Engineer: The target is a bacterial peptide methionine sulfoxide reductase: MEWLTALNTYPHGYSEAWFDGRRYGVTRHRHVQGRAETFYAERLGGQDVISCNVYHTHVPLLKPCEMSAEKVIDFLIRSRPITTA

The starting nanobody, numbered sequentially along its chain, is: QVQLVESGGGLVQAGGSLRLSCAASGNIGSIRLMGWYRQTPGSQRELVATIFSSRRNLAGNTNYVDSVKGRFTISGDNAKNTVYLQMSSLKPEDTAVYYCNLFQYDYRRRENGEYWGQGTQVTVSS

Structure prediction before any mutation:
Amino acid sequence: MEWLTALNTYPHGYSEAWFDGRRYGVTRHRHVQGRAETFYAERLGGQDVISCNVYHTHVPLLKPCEMSAEKVIDFLIRSRPITTA
Amino acid sequence: QVQLVESGGGLVQAGGSLRLSCAASGNIGSIRLMGWYRQTPGSQRELVATIFSSRRNLAGNTNYVDSVKGRFTISGDNAKNTVYLQMSSLKPEDTAVYYCNLFQYDYRRRENGEYWGQGTQVTVSS
Repeated sequence: MEWLTALNTYPHGYSEAWFDGRRYGVTRHRHVQGRAETFYAERLGGQDVISCNVYHTHVPLLKPCEMSAEKVIDFLIRSRPITTA
Repeated sequence: QVQLVESGGGLVQAGGSLRLSCAASGNIGSIRLMGWYRQTPGSQRELVATIFSSRRNLAGNTNYVDSVKGRFTISGDNAKNTVYLQMSSLKPEDTAVYYCNLFQYDYRRRENGEYWGQGTQVTVSS
């Protein structure tokens, strides 16, 4: 799955990314069970939000929060994590 | 440091309602993922509901597991660093210890942090 590969390029916890020339604050958090995680991104200095849970079942399941799956997948695939030390 | 204090648990008849509260104190970051988890004896904690908030999203962005959708509502009061879980149409299978969790990011220290409350018992009798 292309979106799952893209999700896995993000570090756990807080990081930042570029999407459409704008900076986003990104939070990736795996819940204590290890079978679910939250992915959240918000545009810094703007009004855009990406939000979903991912359930790591037999078939990984992306559950968007009050938005289309297409919006979340587009962000995952086209965003560029900012890797800083 | 951050401390989380849960309250609002108790004994209730099936079909009833309870409201849980979780108050956070200490060095609270501006990026917060707060949630409720529950655990029965002999099982792992399971996620119930989360609310994500930040300076840019004060209303919060909520998610629920399927088994509680339509019955439970998570909400937050950012001024008080408190989240609530309104539980309605309670069933005996909702019986568990409910734990509050906070995952946060502190911009100044550039540090992630995760914290747990002590838990509050919810018992739903048939």

Analyst: All structures and effects on binding come from a prediction model, so they are presumably reasonable guesses, but none is measured.

Engineer: The first trial is L33T+F52I. Binder L33 lies against target H29 and T38, and F52 against target T27 and Y40.

Analyst: It is predicted to bind far worse, with no reliable placement. Both side chains shrink and probably cover the target's strands less well. The start remains the running best.

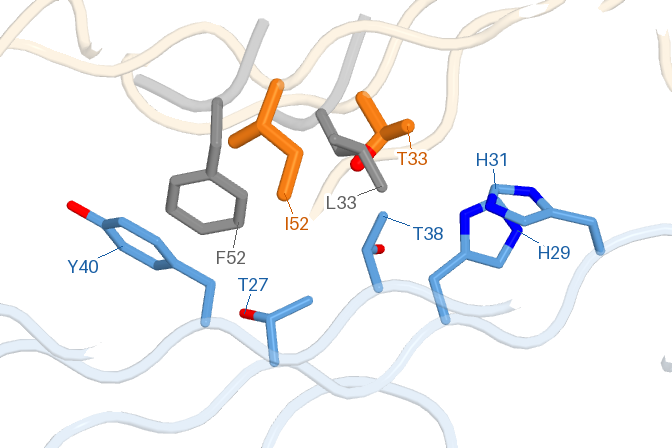
L33T+F52I near target T27, H29, T38 and Y40, with old side chains gray, new ones orange and target residues blue. The close-ups each come from a single predicted structure, whose polar contacts are dashed; some don't hold up in repeat predictions, and the text doesn't count them.

Engineer: What about L33Q+R56S+Y107P+E114D? Besides L33's contacts, R56 touches target E42 and L44, while Y107 and E114 hydrogen-bond to target Y14 and H29 respectively.

Analyst: Predicted binding is improved, making this the running best. Binder Q33 keeps touching target H29 and adds a hydrogen bond to T38, whose hydroxyl may suit an amide. D114 retains the H29 bond, while S56 and P107 make no lasting contact. The binder shifts, and its R32 replaces I31 against target Y14. No single edit can take the credit.

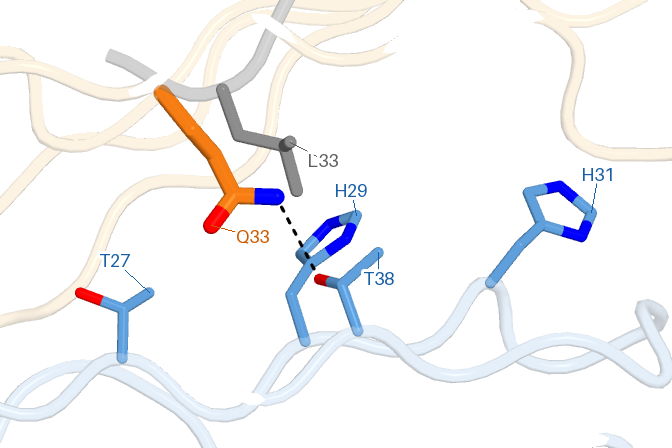
L33Q near target H29 and T38.

Engineer: On that design, S53N+S54N+Y105R+N112Q? S53 grazes target Y40 and E42, S54 hydrogen-bonds to E42, Y105 rests on Y14, and N112 touches G13 and bonds to Y14's backbone.

Analyst: The calculation strongly disfavors it and settles on no pose. Longer side chains at binder 54 and 112 could misalign both hydrogen bonds.

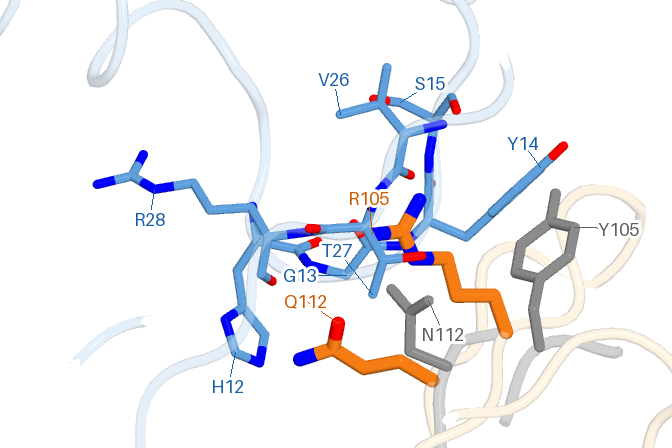
Y105R+N112Q laid onto the earlier pose, near target G13, Y14 and R28.

Engineer: And F52P+S53E+R55L+N112D? F52 now lies on target T38 and Y40, R55 skims E42 and G46, and S53 and N112 sit as before.

Analyst: Predicted binding is greatly reduced, and the placement is uncertain. Proline removes an aromatic ring, glutamate may repel target E42, and aspartate cannot donate a hydrogen bond as asparagine does. Any could contribute.

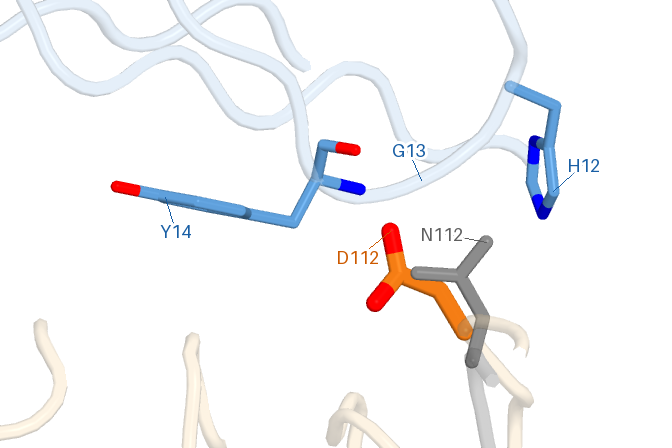
N112D laid onto the earlier pose, near target G13 and Y14.

Engineer: What does F52I do alone, replacing the ring against target T38 and Y40?

Analyst: It is predicted to bind much more weakly. I52 reaches target Y40 but loses T38, and the binder moves, taking its R32 off target Y14. Hydrophobicity alone seems insufficient here; the broad, flat ring probably matters.

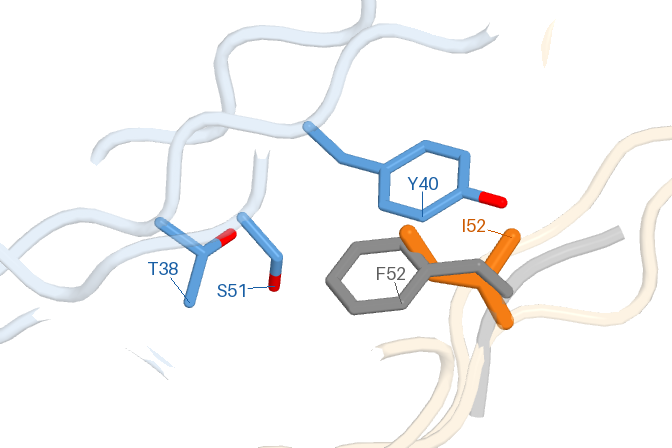
F52I near target T38, Y40 and S51.

Engineer: Take R32L+F103Q. R32 leans on target Y14, and F103 spans target G13, T27 and H29.

Analyst: This pair is strongly disfavored by the calculation, with no dependable pose. Target G13 has no side chain, leaving a surface that a ring may cover better than flexible, polar glutamine. R32L could also be responsible.

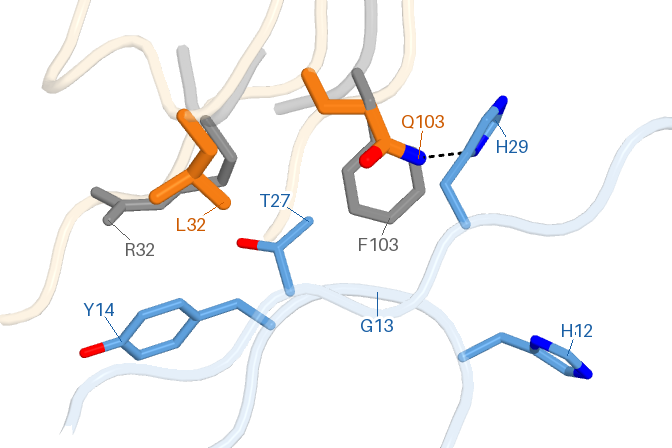
R32L+F103Q near target G13, Y14, T27 and H29.

Engineer: How about R32S+F52L, at the contacts with target Y14 and with T38 and Y40?

Analyst: Predicted binding falls sharply, and no clear complex emerges. Serine may be too short to reach target Y14, and leucine, like isoleucine, lacks the ring.

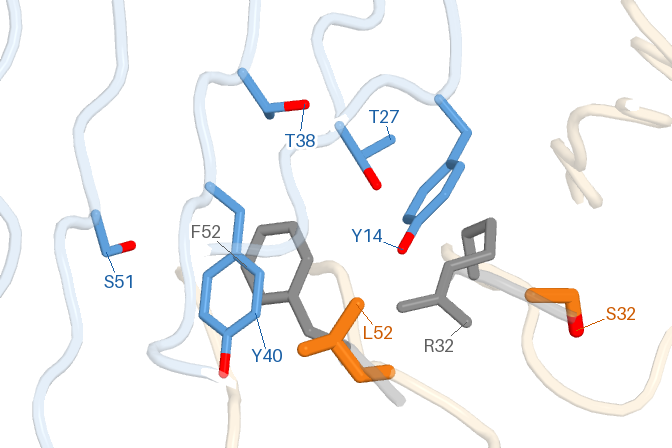
R32S+F52L laid onto the earlier pose, near target Y14, T38 and Y40.

Engineer: Consider R32L+N101R+Y105F+N112L. N101 only brushes target H29, and the others surround target Y14.

Analyst: It is predicted to bind far worse and cannot be placed reliably. Leucine at binder 112 cannot hydrogen-bond through its side chain, and arginine at 101 may crowd target H29. The conservative Y105F cannot be judged separately.

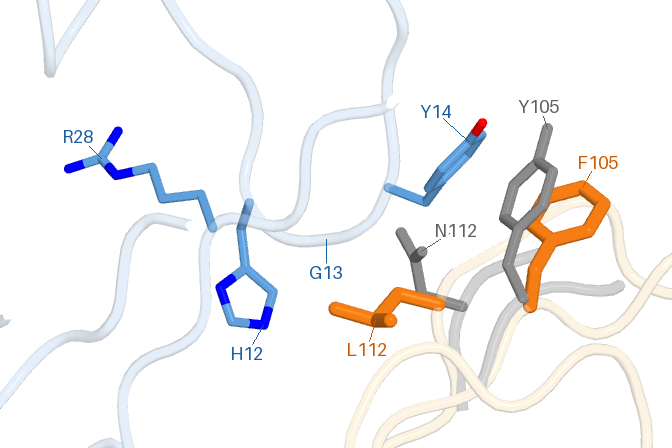
Y105F+N112L laid onto the earlier pose, near target G13, Y14 and R28.

Engineer: Then Q33I+F52L+N112A+G113Q? Binder Q33 bonds to target T38, F52 covers T38 and Y40, N112 bonds to Y14's backbone, and G113 has no regular partner.

Analyst: The calculation heavily disfavors it, leaving the pose unresolved. Losing two hydrogen-bonding amides and a ring together is a plausible cause.

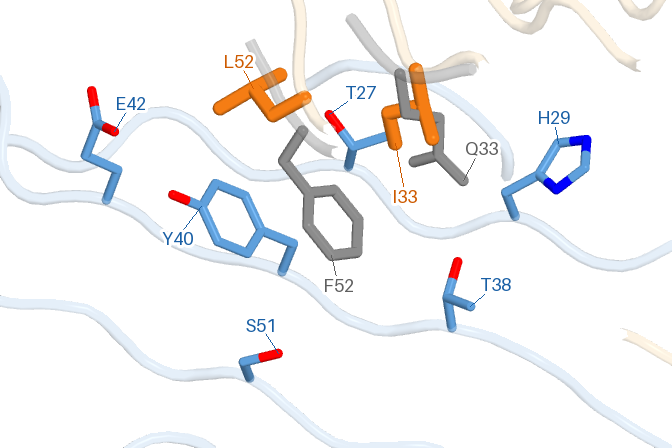
Q33I+F52L laid onto the earlier pose, near target H29, T38 and Y40.

Engineer: What about R55S alone? The arginine makes glancing contact with target E42 and G46.

Analyst: Predicted binding is essentially unchanged, so the running best stands. Serine still grazes target E42. The positive charge apparently adds little, despite that nearby acid.

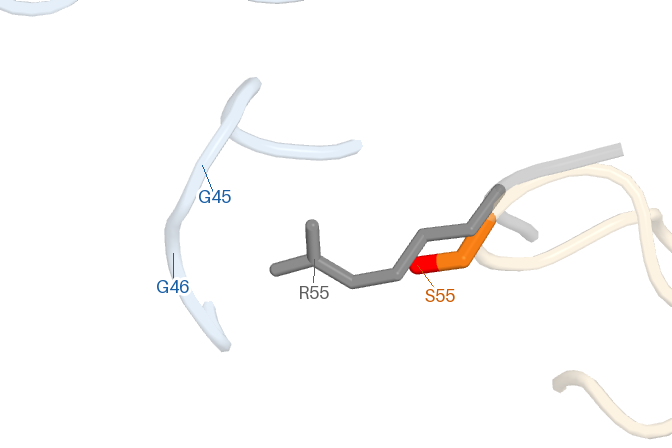
R55S near target G45 and G46.

Engineer: And S53P+R55E+F103W+N112D? S53 and R55 lie near target E42, F103 covers G13, T27 and H29, and N112 bonds to Y14's backbone.

Analyst: Predicted binding is much reduced, with no trustworthy pose. Tryptophan may be too large, or the new acids may suit neither target E42 nor the Y14 backbone.

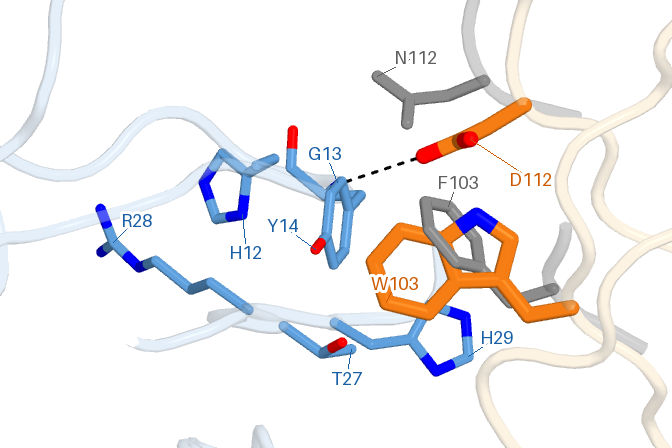
F103W+N112D laid onto the earlier pose, near target G13, Y14, T27 and H29.

Engineer: Next is G29S+R32K, in CDR1. G29 makes no consistent contact, and R32 rests on target Y14.

Analyst: This is predicted to bind more tightly and becomes the running best. K32 still lies on target Y14, keeping a long, positive side chain by the ring, and S29 stays clear. The contacts do not explain the gain.

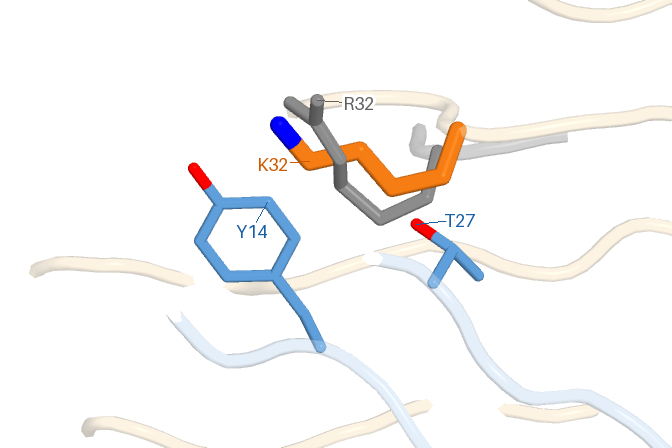
R32K near target Y14 and T27.

Engineer: With those kept, R55P? The arginine still just skims target E42 and G46.

Analyst: The calculation favors it, so it is carried forward. P55 has no stable contact itself. Elsewhere, binder I31 takes over from K32 on target Y14, L47 moves from target A36 to T38, and F52 regains target T27, while binder Q33 leaves target H29. Since serine made no difference, proline may help by stiffening CDR2.

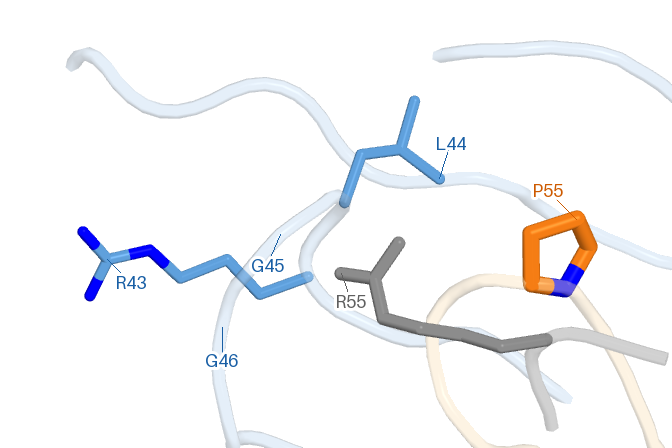
R55P near target R43, L44, G45 and G46.

Engineer: What of N101V+D114Y? N101 brushes target H29, and D114 lies against it and hydrogen-bonds to it.

Analyst: It is predicted to bind far more weakly, without a convincing placement. Bulky tyrosine probably cannot reproduce the short carboxylate's bond to that histidine, though valine may share the blame.

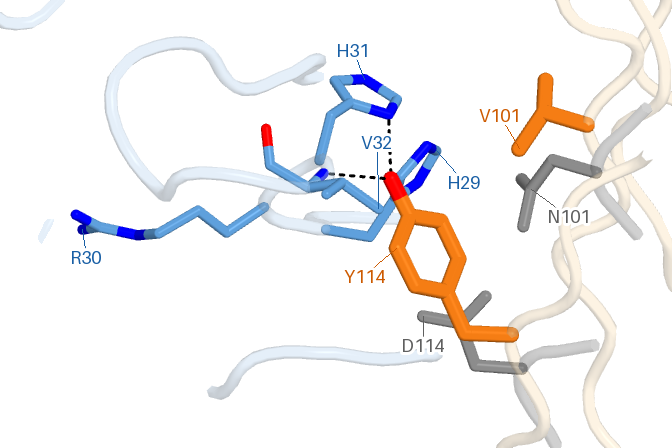
N101V+D114Y near target H29, R30 and H31.

Engineer: And S56Q+Y105H? S56 now bonds to the backbone of target G45, and Y105 lies on target Y14.

Analyst: Predicted binding is reduced. Yet Q56 touches target E42 and bonds to the backbone of R43, G45 and G46, while H105 keeps Y14, so contacts alone do not explain it. The smaller ring may cover less, or pinning down glutamine may cost more than it returns.

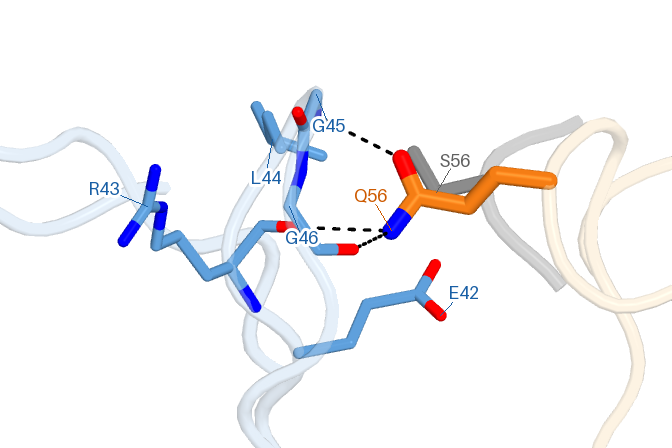
S56Q near target E42, R43, G45 and G46.

Engineer: How does S54P+S56K+F103R+Y105W fare? The serines bond to target E42 and G45, F103 covers G13, T27 and H29, and Y105 meets Y14.

Analyst: It is strongly disfavored by the calculation, which finds no firm pose. Proline removes the hydroxyl facing target E42, and arginine puts charge on a patch a ring covered; either could be costly.

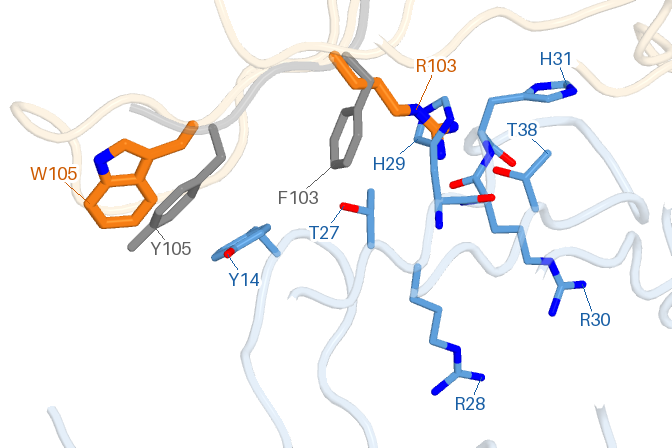
F103R+Y105W laid onto the earlier pose, near target Y14, T27 and H29.

Engineer: Which design is best overall?

Analyst: The one carrying G29S+R32K+L33Q+R55P+R56S+Y107P+E114D, which has a confidently modelled interface and is predicted to bind far better than the start: QVQLVESGGGLVQAGGSLRLSCAASGNISSIKQMGWYRQTPGSQRELVATIFSSPSNLAGNTNYVDSVKGRFTISGDNAKNTVYLQMSSLKPEDTAVYYCNLFQYDPRRRENGDYWGQGTQVTVSS

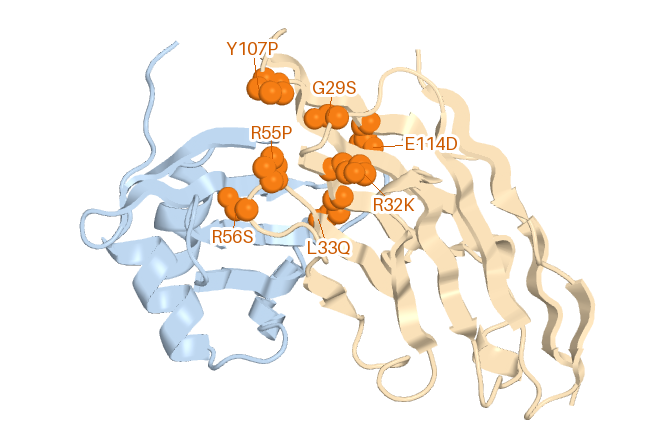
The final complex, with the target pale blue, the binder pale orange and side chains that differ from the start as orange spheres.

Engineer: What does this target want from a binder?

Analyst: The predictions favor phenylalanine at binder 52, over target T27 and Y40, the clearest single-edit lesson. They also favor keeping F103 over target G13, T27 and H29, and I31 and Y105 against target Y14, though these are not tested singly.

Around them, the favored designs have polar side chains of fitting length: binder Q33 to target T38, S54 to E42, S56 to the G45 backbone, N112 to the Y14 backbone and D114 to H29. The unedited framework contributes too, including binder N63 bonding to target N53 and D66 forming a salt bridge with target K63. At binder 55, proline is favored and positive charge seems unnecessary.

The predictions argue against aliphatic replacements at 52 and, less certainly because those edits come in groups, against changing 54, 103, 105 or 112, or putting bulk at 114. Extra hydrogen bonds alone do not guarantee better predicted binding.